# Changing an antibody Fv against ribosomal protein bS18

The target was the bacterial small ribosomal subunit protein bS18: MRNAGGAKHCRFTQNPELVKEIDYKNTNFLRKFITERGKILPSRISGNSAKYQRLVSREIRKARTMALLPYCATEY

The starting Fv, numbered sequentially along its heavy (H:) and light (L:) chains, was: VH: QVQLVQSGAEVKKPGASVKVSCKASGYTFKYFDIHWVRQAPGQGLEWMGYIAPGIGDTKYNEKFRGKATMTSDTSASTAYMELSSLRSDDTAVYYCARDGRVRSAFLYWGQGTTVTVSS VL: DIVMTQSPSTLSASVGDRVTITCKASQDIFNDLAWYQQKPGKAPKLLISDANILQSGVPSRFSGSGSGTEFTLTISSLQPDDFATYFCQQDVSSPYTFGQGTKLEIK

Structure prediction before any mutation:
Amino acid sequence: MRNAGGAKHCRFTQNPELVKEIDYKNTNFLRKFITERGKILPSRISGNSAKYQRLVSREIRKARTMALLPYCATEY
Amino acid sequence: QVQLVQSGAEVKKPGASVKVSCKASGYTFKYFDIHWVRQAPGQGLEWMGYIAPGIGDTKYNEKFRGKATMTSDTSASTAYMELSSLRSDDTAVYYCARDGRVRSAFLYWGQGTTVTVSS
Amino acid sequence: DIVMTQSPSTLSASVGDRVTITCKASQDIFNDLAWYQQKPGKAPKLLISDANILQSGVPSRFSGSGSGTEFTLTISSLQPDDFATYFCQQDVSSPYTFGQGTKLEIK
């Protein structure tokens, strides 16, 4: 499995305009970072830098609290 | 399992409006956007926009702003798209689609609704 | 808007041939690329998501590759069922644009 969490591989570092898409109401975008079972992708799989992995994770958890995203596959 | 069943074909005159329905089943409706895609006769696919039923938000391709209005009825698990001020170049097949659980790629499609606009 | 350009527009091939369809994006779309197959009168069918992830139930003769701005769909040995129109789509940002399509015809 390839480690891709460095800044050069991070889509948000390469294209900062995408940072504005990291928002709990933008669930279509956030699902790019969620597994088939509904879990948050780890940074080695997502390619996100540590900074942006934390931001993405925060917005996903907020969306779960607002009932816009489920916590796991069994809630679908 | 997951199914999207659309309303039947429509024939309309220029200037009229039409409302296409897309009834979803087999999943929790509020968790997924419903996208609309059009295909004019012999042409490619065009993304028109989506409705997010959980929050009621819509996003439109600018090309269709003012032409299409997307709504949903969560209690009926149904999405709608209304086309106003129909013209002959609105003649197309209109699909509803839902992404797979993991991505925005469209794994599930309705069967399509043919809208024909003719005088 | 991100422009998706497919080539070729039409491809004639025989059963058993290896074919490759190319899709180019006007800007970096990372691996956010899907491939669809469409037969006349039918809705598109998702074949590949995320550039190279084969969907369940899709024959293994289909494969996808590429990242960034250039992507390919390969069919390793054409079967009669594979004659259809193929579309790529970017799903990085709205509008989620499609390529113009590649019609794969029997030679």
């Amino acid at each position: 499995m390839r480690n891709a969490g460095g800044a050069k591989h991070c889509r948000f570092t390469q294209n900062p305009e995408l940072v504005k898409e990291i928002d709990y109401k933008n669930t279509n975008f956030l699902r790019k970072f969620i597994t088939e079972r509904g879990k948050i992708l780890p940074s080695r799989i997502s390619g996100n830098s540590a900074k942006y992995q934390r931001l993405v994770s925060r917005e996903i958890r907020k969306a779960r609290t607002m009932a816009l995203l489920p916590y796991c596959a069994t809630e679908y | 399992q997951v199914q999207l069943v659309q309303s039947g074909a429509e024939v309309k005159k220029p200037g009229a409006s039409v409302k296409v329905s897309c009834k979803a089943s087999g999943y929790t409706f509020k968790y997924f956007d419903i996208h609309w895609v059009r295909q004019a006769p012999g042409q490619g696919l065009e993304w028109m926009g989506y409705i997010a039923p959980g929050i009621g938000d819509t996003k439109y391709n600018e090309k269709f702003r003012g032409k299409a209005t997307m709504t949903s009825d969560t209690s009926a698990s149904t999405a709608y798209m209304e086309l106003s001020s129909l013209r002959s170049d609105d003649t197309a097949v209109y699909y509803c689609a839902r992404d797979g659980r993991v991505r925005s790629a469209f794994l599930y499609w309705g069967q399509g609704t043919t809208v024909t606009v003719s005088s | 808007d991100i422009v998706m350009t497919q080539s070729p527009s039409t491809l004639s091939a025989s059963v058993g041939d290896r074919v490759t369809i190319t899709c180019k994006a006007s800007q970096d779309i990372f691996n956010d690329l899907a491939w669809y197959q469409q037969k006349p009168g039918k809705a598109p069918k998702l074949l590949i998501s995320d550039a190279n992830i084969l969907q369940s139930g899709v024959p293994s003769r289909f494969s996808g590759s590429g990242s960034g701005t250039e992507f390919t769909l390969t069919i390793s040995s054409l079967q009669p069922d594979d004659f259809a129109t193929y579309f790529c789509q970017q799903d990085v940002s709205s509008p989620y644009t499609f390529g113009q399509g590649t019609k794969l015809e029997i030679k």

Every structure here, like every gain, loss or tie in binding, was computed rather than measured.

## Round 1: L:D91->Y

The first change was L:D91->Y, and predicted binding held. In CDR-L3, the aspartate had formed a salt bridge and a backbone hydrogen bond with target K32 (unprefixed residues belong to the target). Tyrosine kept only the hydrogen bond, suggesting that this charge pair was dispensable. The starting design remained the running best.

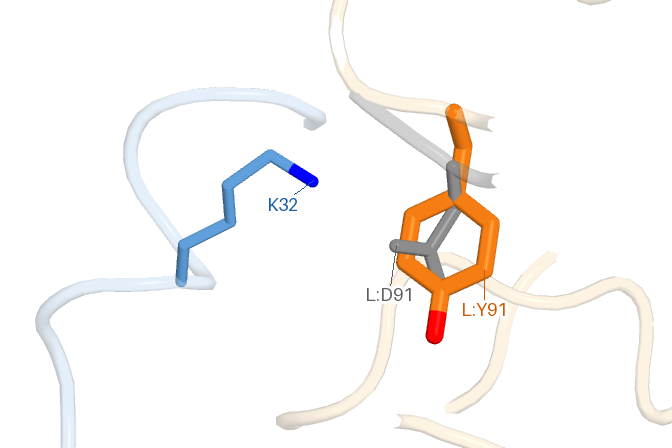
L:D91->Y is shown beside K32, with the old side chain gray, the new one orange and the target blue. Only one of the repeated predictions is pictured each time, with dashes for its possible hydrogen bonds; the description keeps to bonds found in a majority of the models.

## Round 2: H:I55->V

The H:I55->V variant kept its predicted affinity. Valine is one carbon smaller than isoleucine, yet from this CDR-H2 position it still lay against K25 and L68, so the extra carbon apparently added little. The change was not kept.

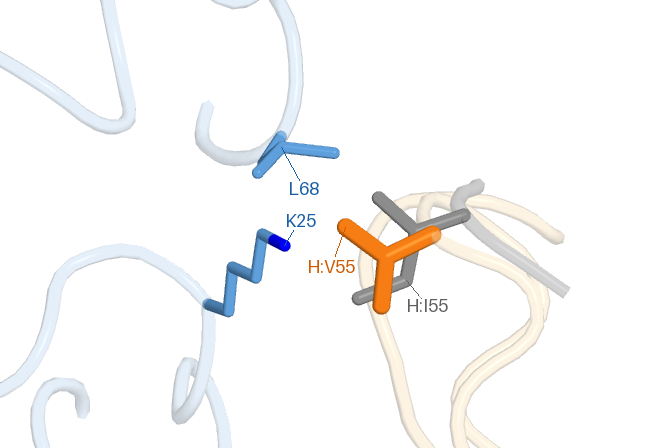
H:I55->V is shown with target K25 and L68.

## Round 3: H:D33->N/H:D99->I

The computed outcome of H:D33->N/H:D99->I was an improvement. In CDR-H3, H:I99 gave up the aspartate's salt bridge to R31 and rested against N28. In CDR-H1, H:N33 only grazed the target, as its predecessor had. Elsewhere, H:H35 gained a hydrogen bond to N28, H:S104 bonded to that residue's backbone, and H:D57 settled against K25.

Burying a charge costs it its surrounding water, so neutral side chains may have suited the area around N28 better, although neither change was tested alone. This design became the running best.

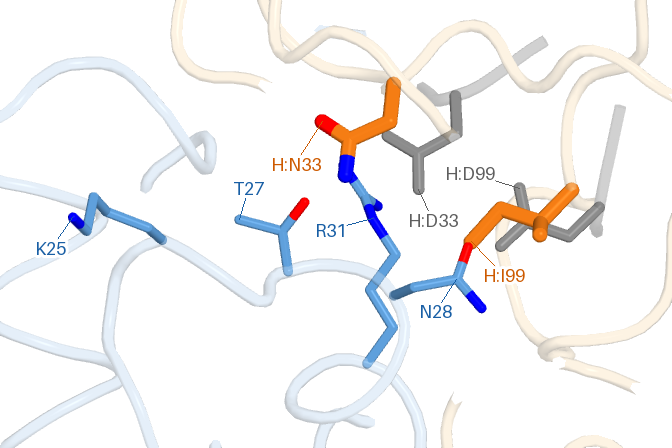
H:D33->N/H:D99->I is shown with target K25, T27, N28 and R31.

## Round 4: H:K30->T/H:I99->N

In the predictions, H:K30->T/H:I99->N appeared neutral. In CDR-H1, threonine hydrogen-bonded to the backbone of A67, which lysine had only brushed. H:N99 still lay against N28, while H:S104 lost its bond to that backbone. The tie hinted that H:99 need not be hydrophobic, though the changes could have offset each other. Neither was kept.

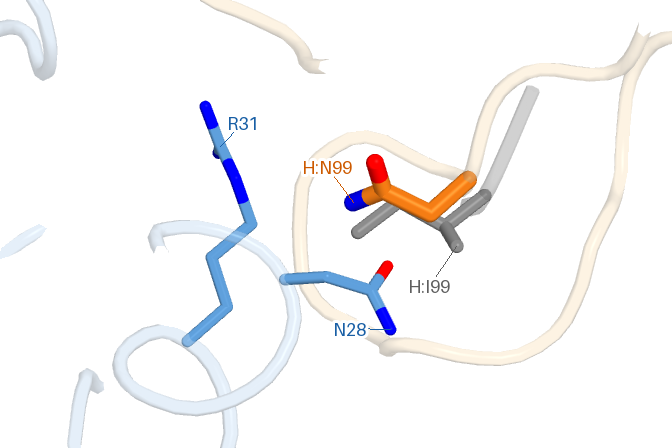
H:I99->N is shown with target N28 and R31.

## Round 5: H:D57->Y/H:V102->Y

With H:D57->Y/H:V102->Y, modelled binding came out stronger than for the running best. H:Y57 in CDR-H2 stayed against K25 without the former salt bridge. H:Y102 in CDR-H3 covered both T35 and E36, where valine had reached only E36. The hydrogen bonds from H:H35 and H:S104 to N28 disappeared.

Broad aromatic surfaces may have outweighed those polar losses, but the credit could not be divided between the tyrosines. Both were carried forward.

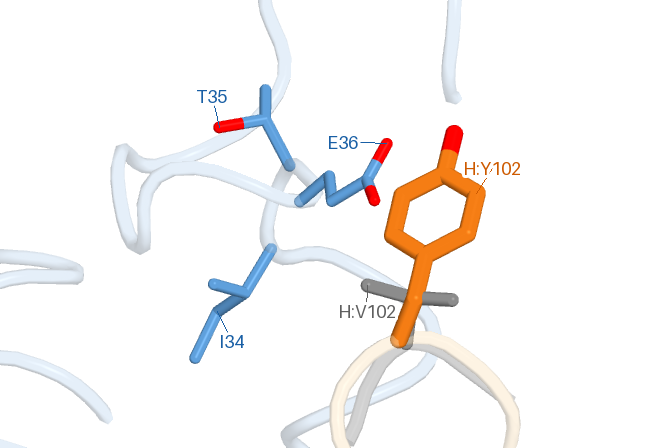
H:V102->Y is shown with target I34, T35 and E36.

## Round 6: H:R101->Q

Next came H:R101->Q, under which predicted binding held. The CDR-H3 arginine had leaned on Y76, whereas glutamine merely skimmed R31, and H:H35 regained its hydrogen bond to N28. Losing the charge and the Y76 contact seemed to carry little net cost. Arginine stayed.

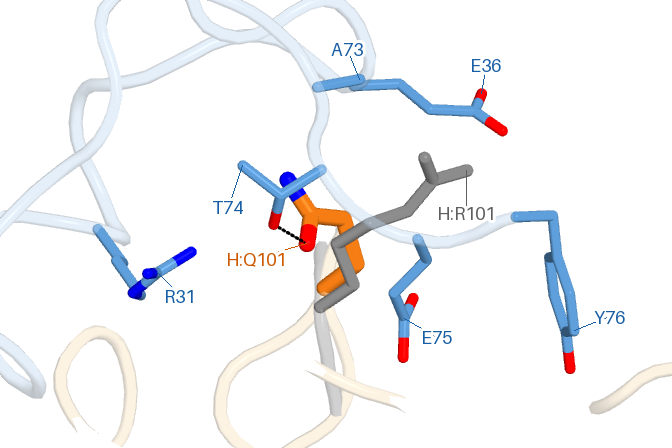
H:R101->Q is shown among target residues including R31, E36 and Y76.

## Round 7: H:R101->H

The H:R101->H variant kept its computed affinity. Histidine traded the Y76 contact for a backbone hydrogen bond with R31, and L:N31 came to touch M1. This again suggested that H:101 tolerated quite different side chains. The running best was unchanged.

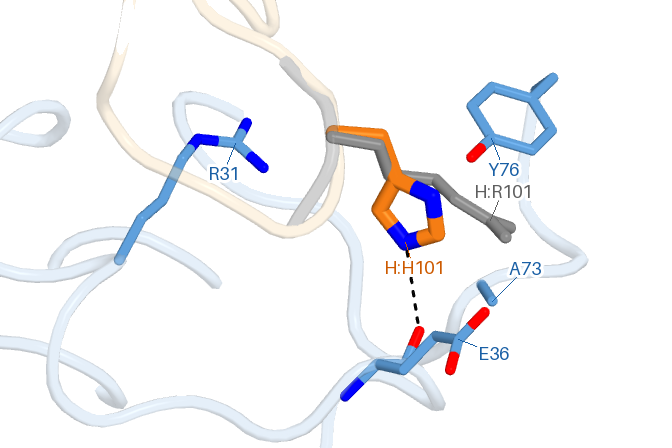
H:R101->H is shown with target R31, E36, A73 and Y76.

## Round 8: H:K30->Y

The predicted outcome of H:K30->Y was no change in binding. Lysine sat against A67 in the running best, and tyrosine did the same, apparently finding nothing further for its ring to cover. The hydrogen bond from H:H35 to N28 reappeared without evident benefit. Lysine was retained.

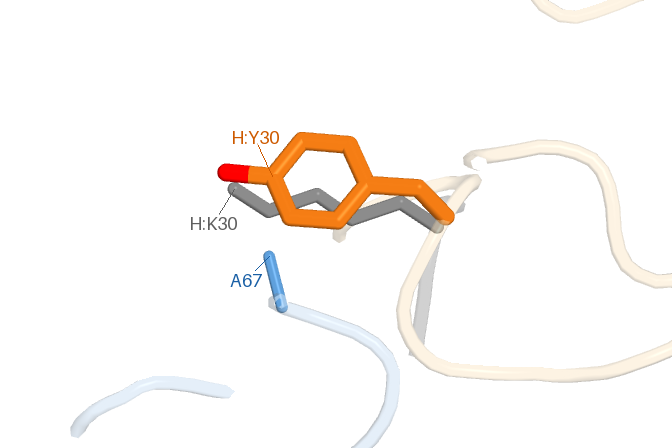
H:K30->Y is shown beside target A67.

## Round 9: H:N33->S/H:R101->Q

As modelled, H:N33->S/H:R101->Q appeared neutral. Asparagine had made glancing contact with K25, T27 and N28, and the shorter serine grazed only T27. This time H:Q101 preserved the Y76 contact that it had lost in round 6, a reason not to lean heavily on any single modelled contact. Neither change was kept.

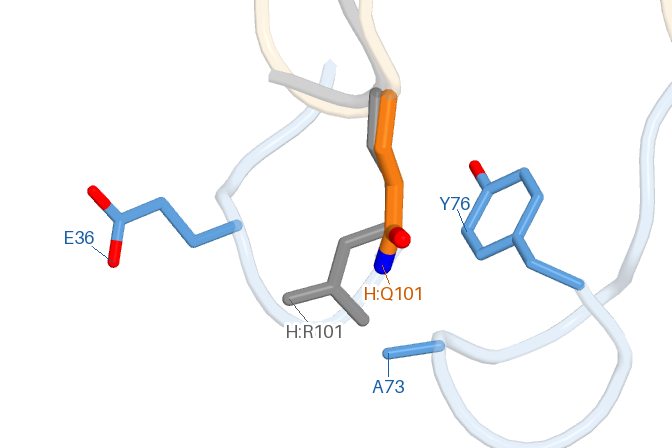
H:R101->Q is shown with target E36, A73 and Y76.

## Round 10: L:S94->R

With L:S94->R, predicted binding came out stronger than for the running best. The CDR-L3 serine had scarcely reached E21. Arginine extended along E21 and N26 and formed a salt bridge with E21. Hydrogen bonds also appeared from H:H35 to N28 and from H:Y50 to the backbone of K25.

Because the change came alone, the gain could be assigned to it, probably through its combination of reach and positive charge. This design became the running best.

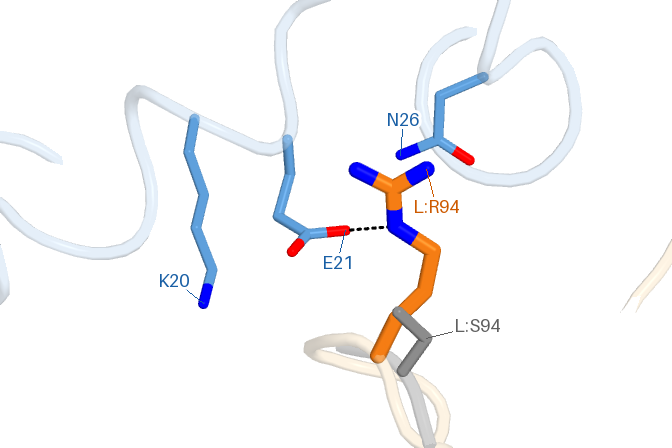
L:S94->R is shown with target K20, E21 and N26.

## Round 11: H:S104->Y/L:R94->N

This round brought H:S104->Y/L:R94->N, and predicted binding worsened. In CDR-H3, tyrosine kept serine's contact with K32, reached R2 and R31, and hydrogen-bonded to the R31 backbone. However, L:N94 lost the salt bridge and only brushed K20, E21 and N26, while H:Y50 lost its bond to K25. Removing arginine was a likely cause, though the bulky tyrosine could also have contributed. The pair was dropped.

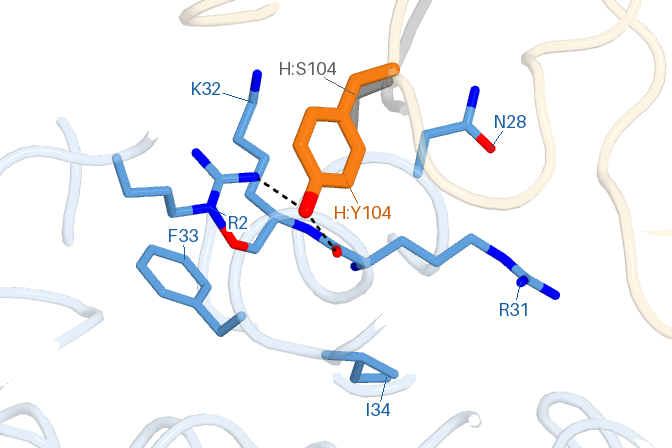
H:S104->Y is shown among target residues including R2, R31 and K32.

## Round 12: L:D91->Q/L:R94->S

The L:D91->Q/L:R94->S variant lost predicted affinity. L:Q91 kept the backbone hydrogen bond with K32 but not the salt bridge, and L:S94 gave up the bridge to E21, although L:S93 gained a hydrogen bond there. Since round 1 had tolerated a neutral L:91, undoing round 10 was the simpler explanation. The running best stood.

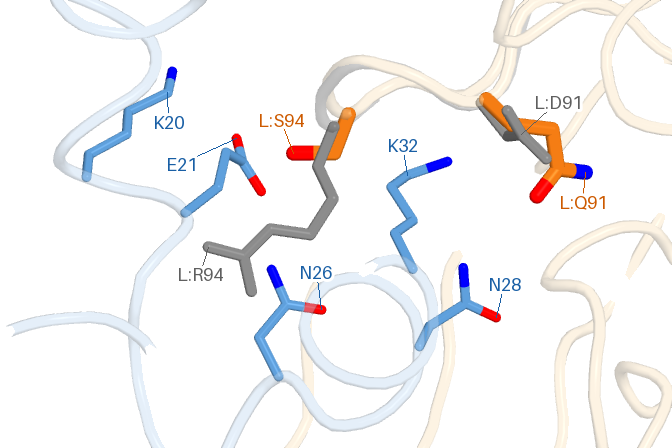
L:D91->Q/L:R94->S is shown with target K20, E21, N26, N28 and K32.

## Round 13: L:F30->T/L:R94->K

The computed outcome of L:F30->T/L:R94->K was a loss. In CDR-L1, phenylalanine had covered R11 and L18, but threonine reached only R11. L:K94 preserved the E21 salt bridge and hydrogen-bonded with E21 and N26.

A positive charge at L:94 was therefore not enough to protect this pair. The missing hydrophobic contact with L18 may have mattered, or lysine may have fitted less well than arginine. Neither change was kept.

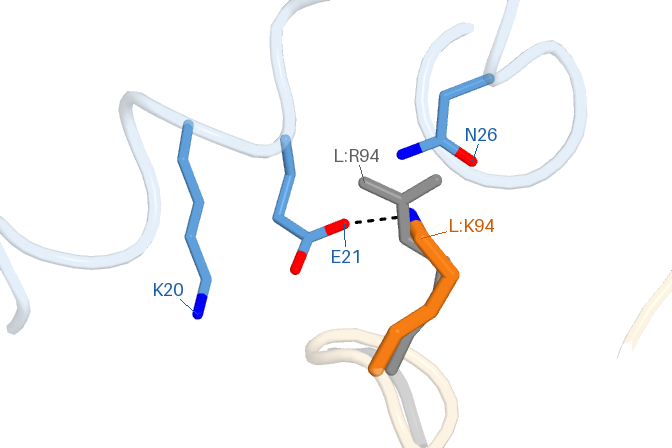
L:R94->K is shown with target K20, E21 and N26.

## Round 14: H:Y31->Q/H:I99->N

In the predictions, H:Y31->Q/H:I99->N appeared to compromise binding. The CDR-H1 tyrosine had spread across A67, L68, L69, P70 and E75, hydrogen-bonding to E75. Glutamine retained only the L68 and P70 contacts and the backbone hydrogen bond with R31.

H:N99 still touched N28 and had been tolerated in round 4, so suspicion fell mainly on removing the ring from a largely hydrophobic patch. Both changes were discarded.

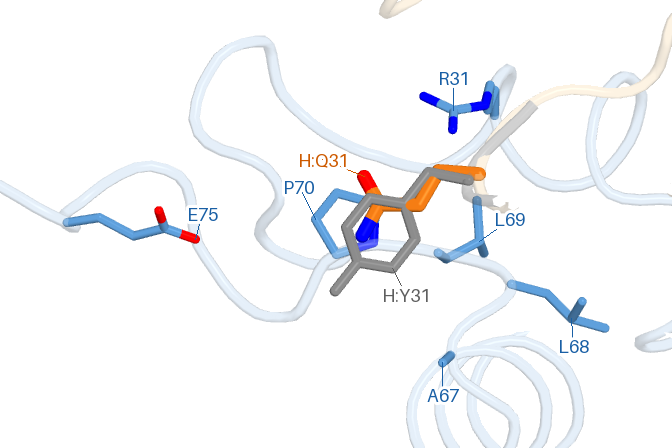
H:Y31->Q is shown with target R31, A67, L68, L69, P70 and E75.

## Round 15: H:R101->I/L:R94->T

With H:R101->I/L:R94->T, modelled binding came out weaker than for the running best. H:I101 maintained contact with Y76. L:T94 hydrogen-bonded with E21 in place of the salt bridge, and H:Y50 lost its bond to K25. Given the earlier tolerance at H:101, a short neutral residue was probably a poor substitute for L:R94. Both arginines stayed.

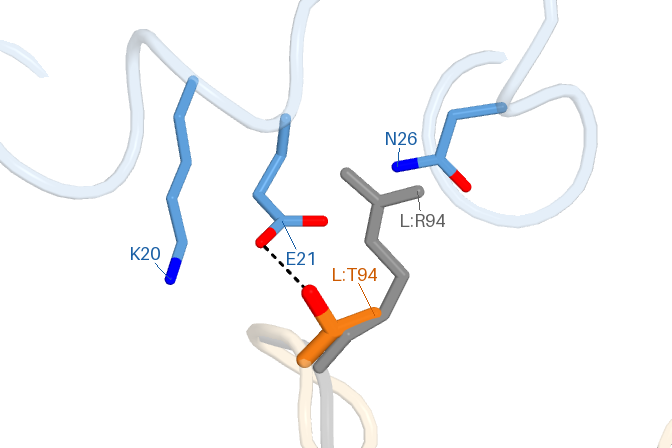
L:R94->T is shown with target K20, E21 and N26.

## Round 16: H:Y31->G/L:R94->N

Here the changes were H:Y31->G/L:R94->N, and predicted binding worsened. Glycine kept the backbone hydrogen bond with R31 but had no side chain to cover A67 through P70 or E75. L:N94 again lost the E21 salt bridge. New hydrogen bonds from H:N33 to T27 and the K25 backbone evidently did not compensate. Either change could have caused the decline, and neither was kept.

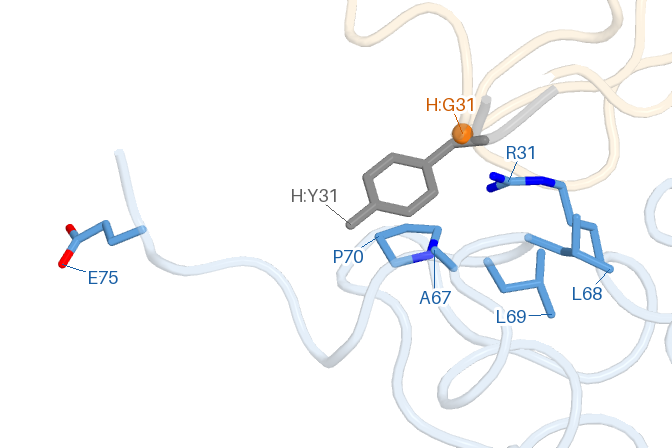
H:Y31->G is shown with target R31, A67, L68, L69, P70 and E75.

## Round 17: H:Y57->H/L:D32->R

The H:Y57->H/L:D32->R variant suffered a large loss of predicted affinity. H:H57 still rested against K25, although H:Y50 lost its bond there. In CDR-L1, L:D32 had formed salt bridges with R11 and K32. Arginine removed them and placed its own positive charge close to K32.

Turning attraction into repulsion was the likeliest reason for so steep a fall, though the histidine's share was not isolated. The pair was rejected.

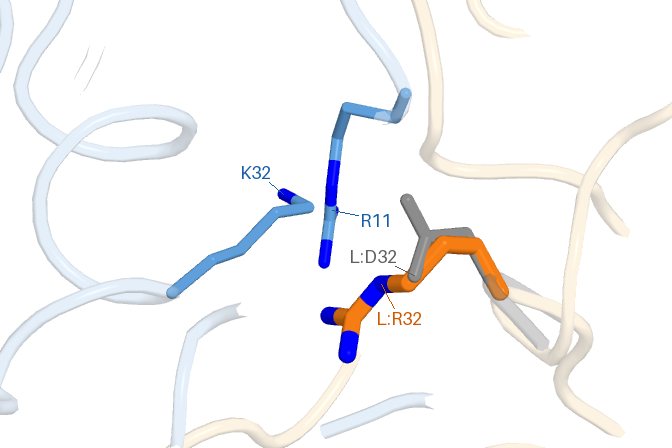
L:D32->R is shown with target R11 and K32.

## Round 18: L:D91->F/L:Y96->N

As computed, L:D91->F/L:Y96->N appeared to weaken binding. L:F91 lost both the salt bridge and the backbone hydrogen bond with K32, and L:N96 lost tyrosine's faint contacts with N26 and N28. Neither CDR-L3 residue now touched the target consistently, and H:Y102 lost contact with T35.

An aromatic L:91 had been tolerated in round 1, so the ring alone was an unconvincing explanation. L:Y96 may have supported the loop, but the contacts did not settle this. Neither change was kept.

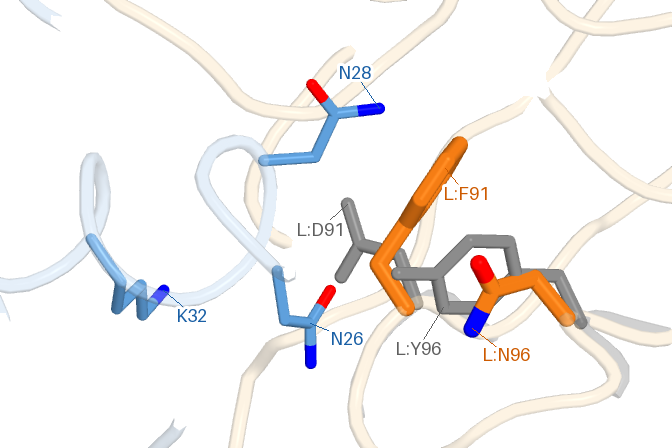
L:D91->F/L:Y96->N is shown with target N26, N28 and K32.

## The resulting design

The overall best was the design from round 10, carrying H:D33->N/H:D57->Y/H:D99->I/H:V102->Y/L:S94->R. It was predicted to bind far better than the start, with moderate confidence in the modelled interface.

Its sequence was: VH: QVQLVQSGAEVKKPGASVKVSCKASGYTFKYFNIHWVRQAPGQGLEWMGYIAPGIGYTKYNEKFRGKATMTSDTSASTAYMELSSLRSDDTAVYYCARIGRYRSAFLYWGQGTTVTVSS VL: DIVMTQSPSTLSASVGDRVTITCKASQDIFNDLAWYQQKPGKAPKLLISDANILQSGVPSRFSGSGSGTEFTLTISSLQPDDFATYFCQQDVSRPYTFGQGTKLEIK

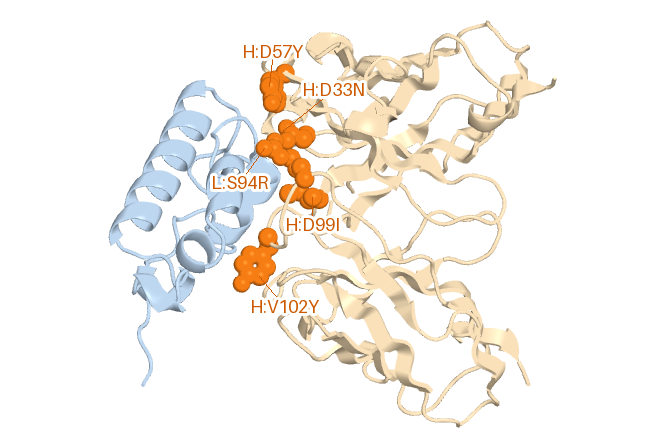
The final complex is shown with the target pale blue, the binder pale orange and the side chains that differ from the start as orange spheres.

## What the predictions favored against bS18

On the light chain, the predictions favored matched charges: aspartate at L:32 facing R11 and K32, and arginine at L:94 reaching E21 and N26. They also favored large aromatic side chains at H:31, over A67 through P70, and possibly at L:30, over L18. Of these preferences, only L:R94 was isolated by a single change.

On the heavy chain, they favored neutral residues at H:33 and H:99 near N28, and tyrosines at H:57 against K25 and at H:102 against T35 and E36, each supported as a pair. Both gains came despite a lost salt bridge, so not every charge pair needed preserving. The substitutions tried at H:30, H:55 and H:101 offered no predicted advantage.

The predictions argued most strongly against a design with positive charge at L:32. They also disfavored designs that shrank H:Y31, replaced L:R94, or changed L:D91 and L:Y96 together so that both lost touch with the target.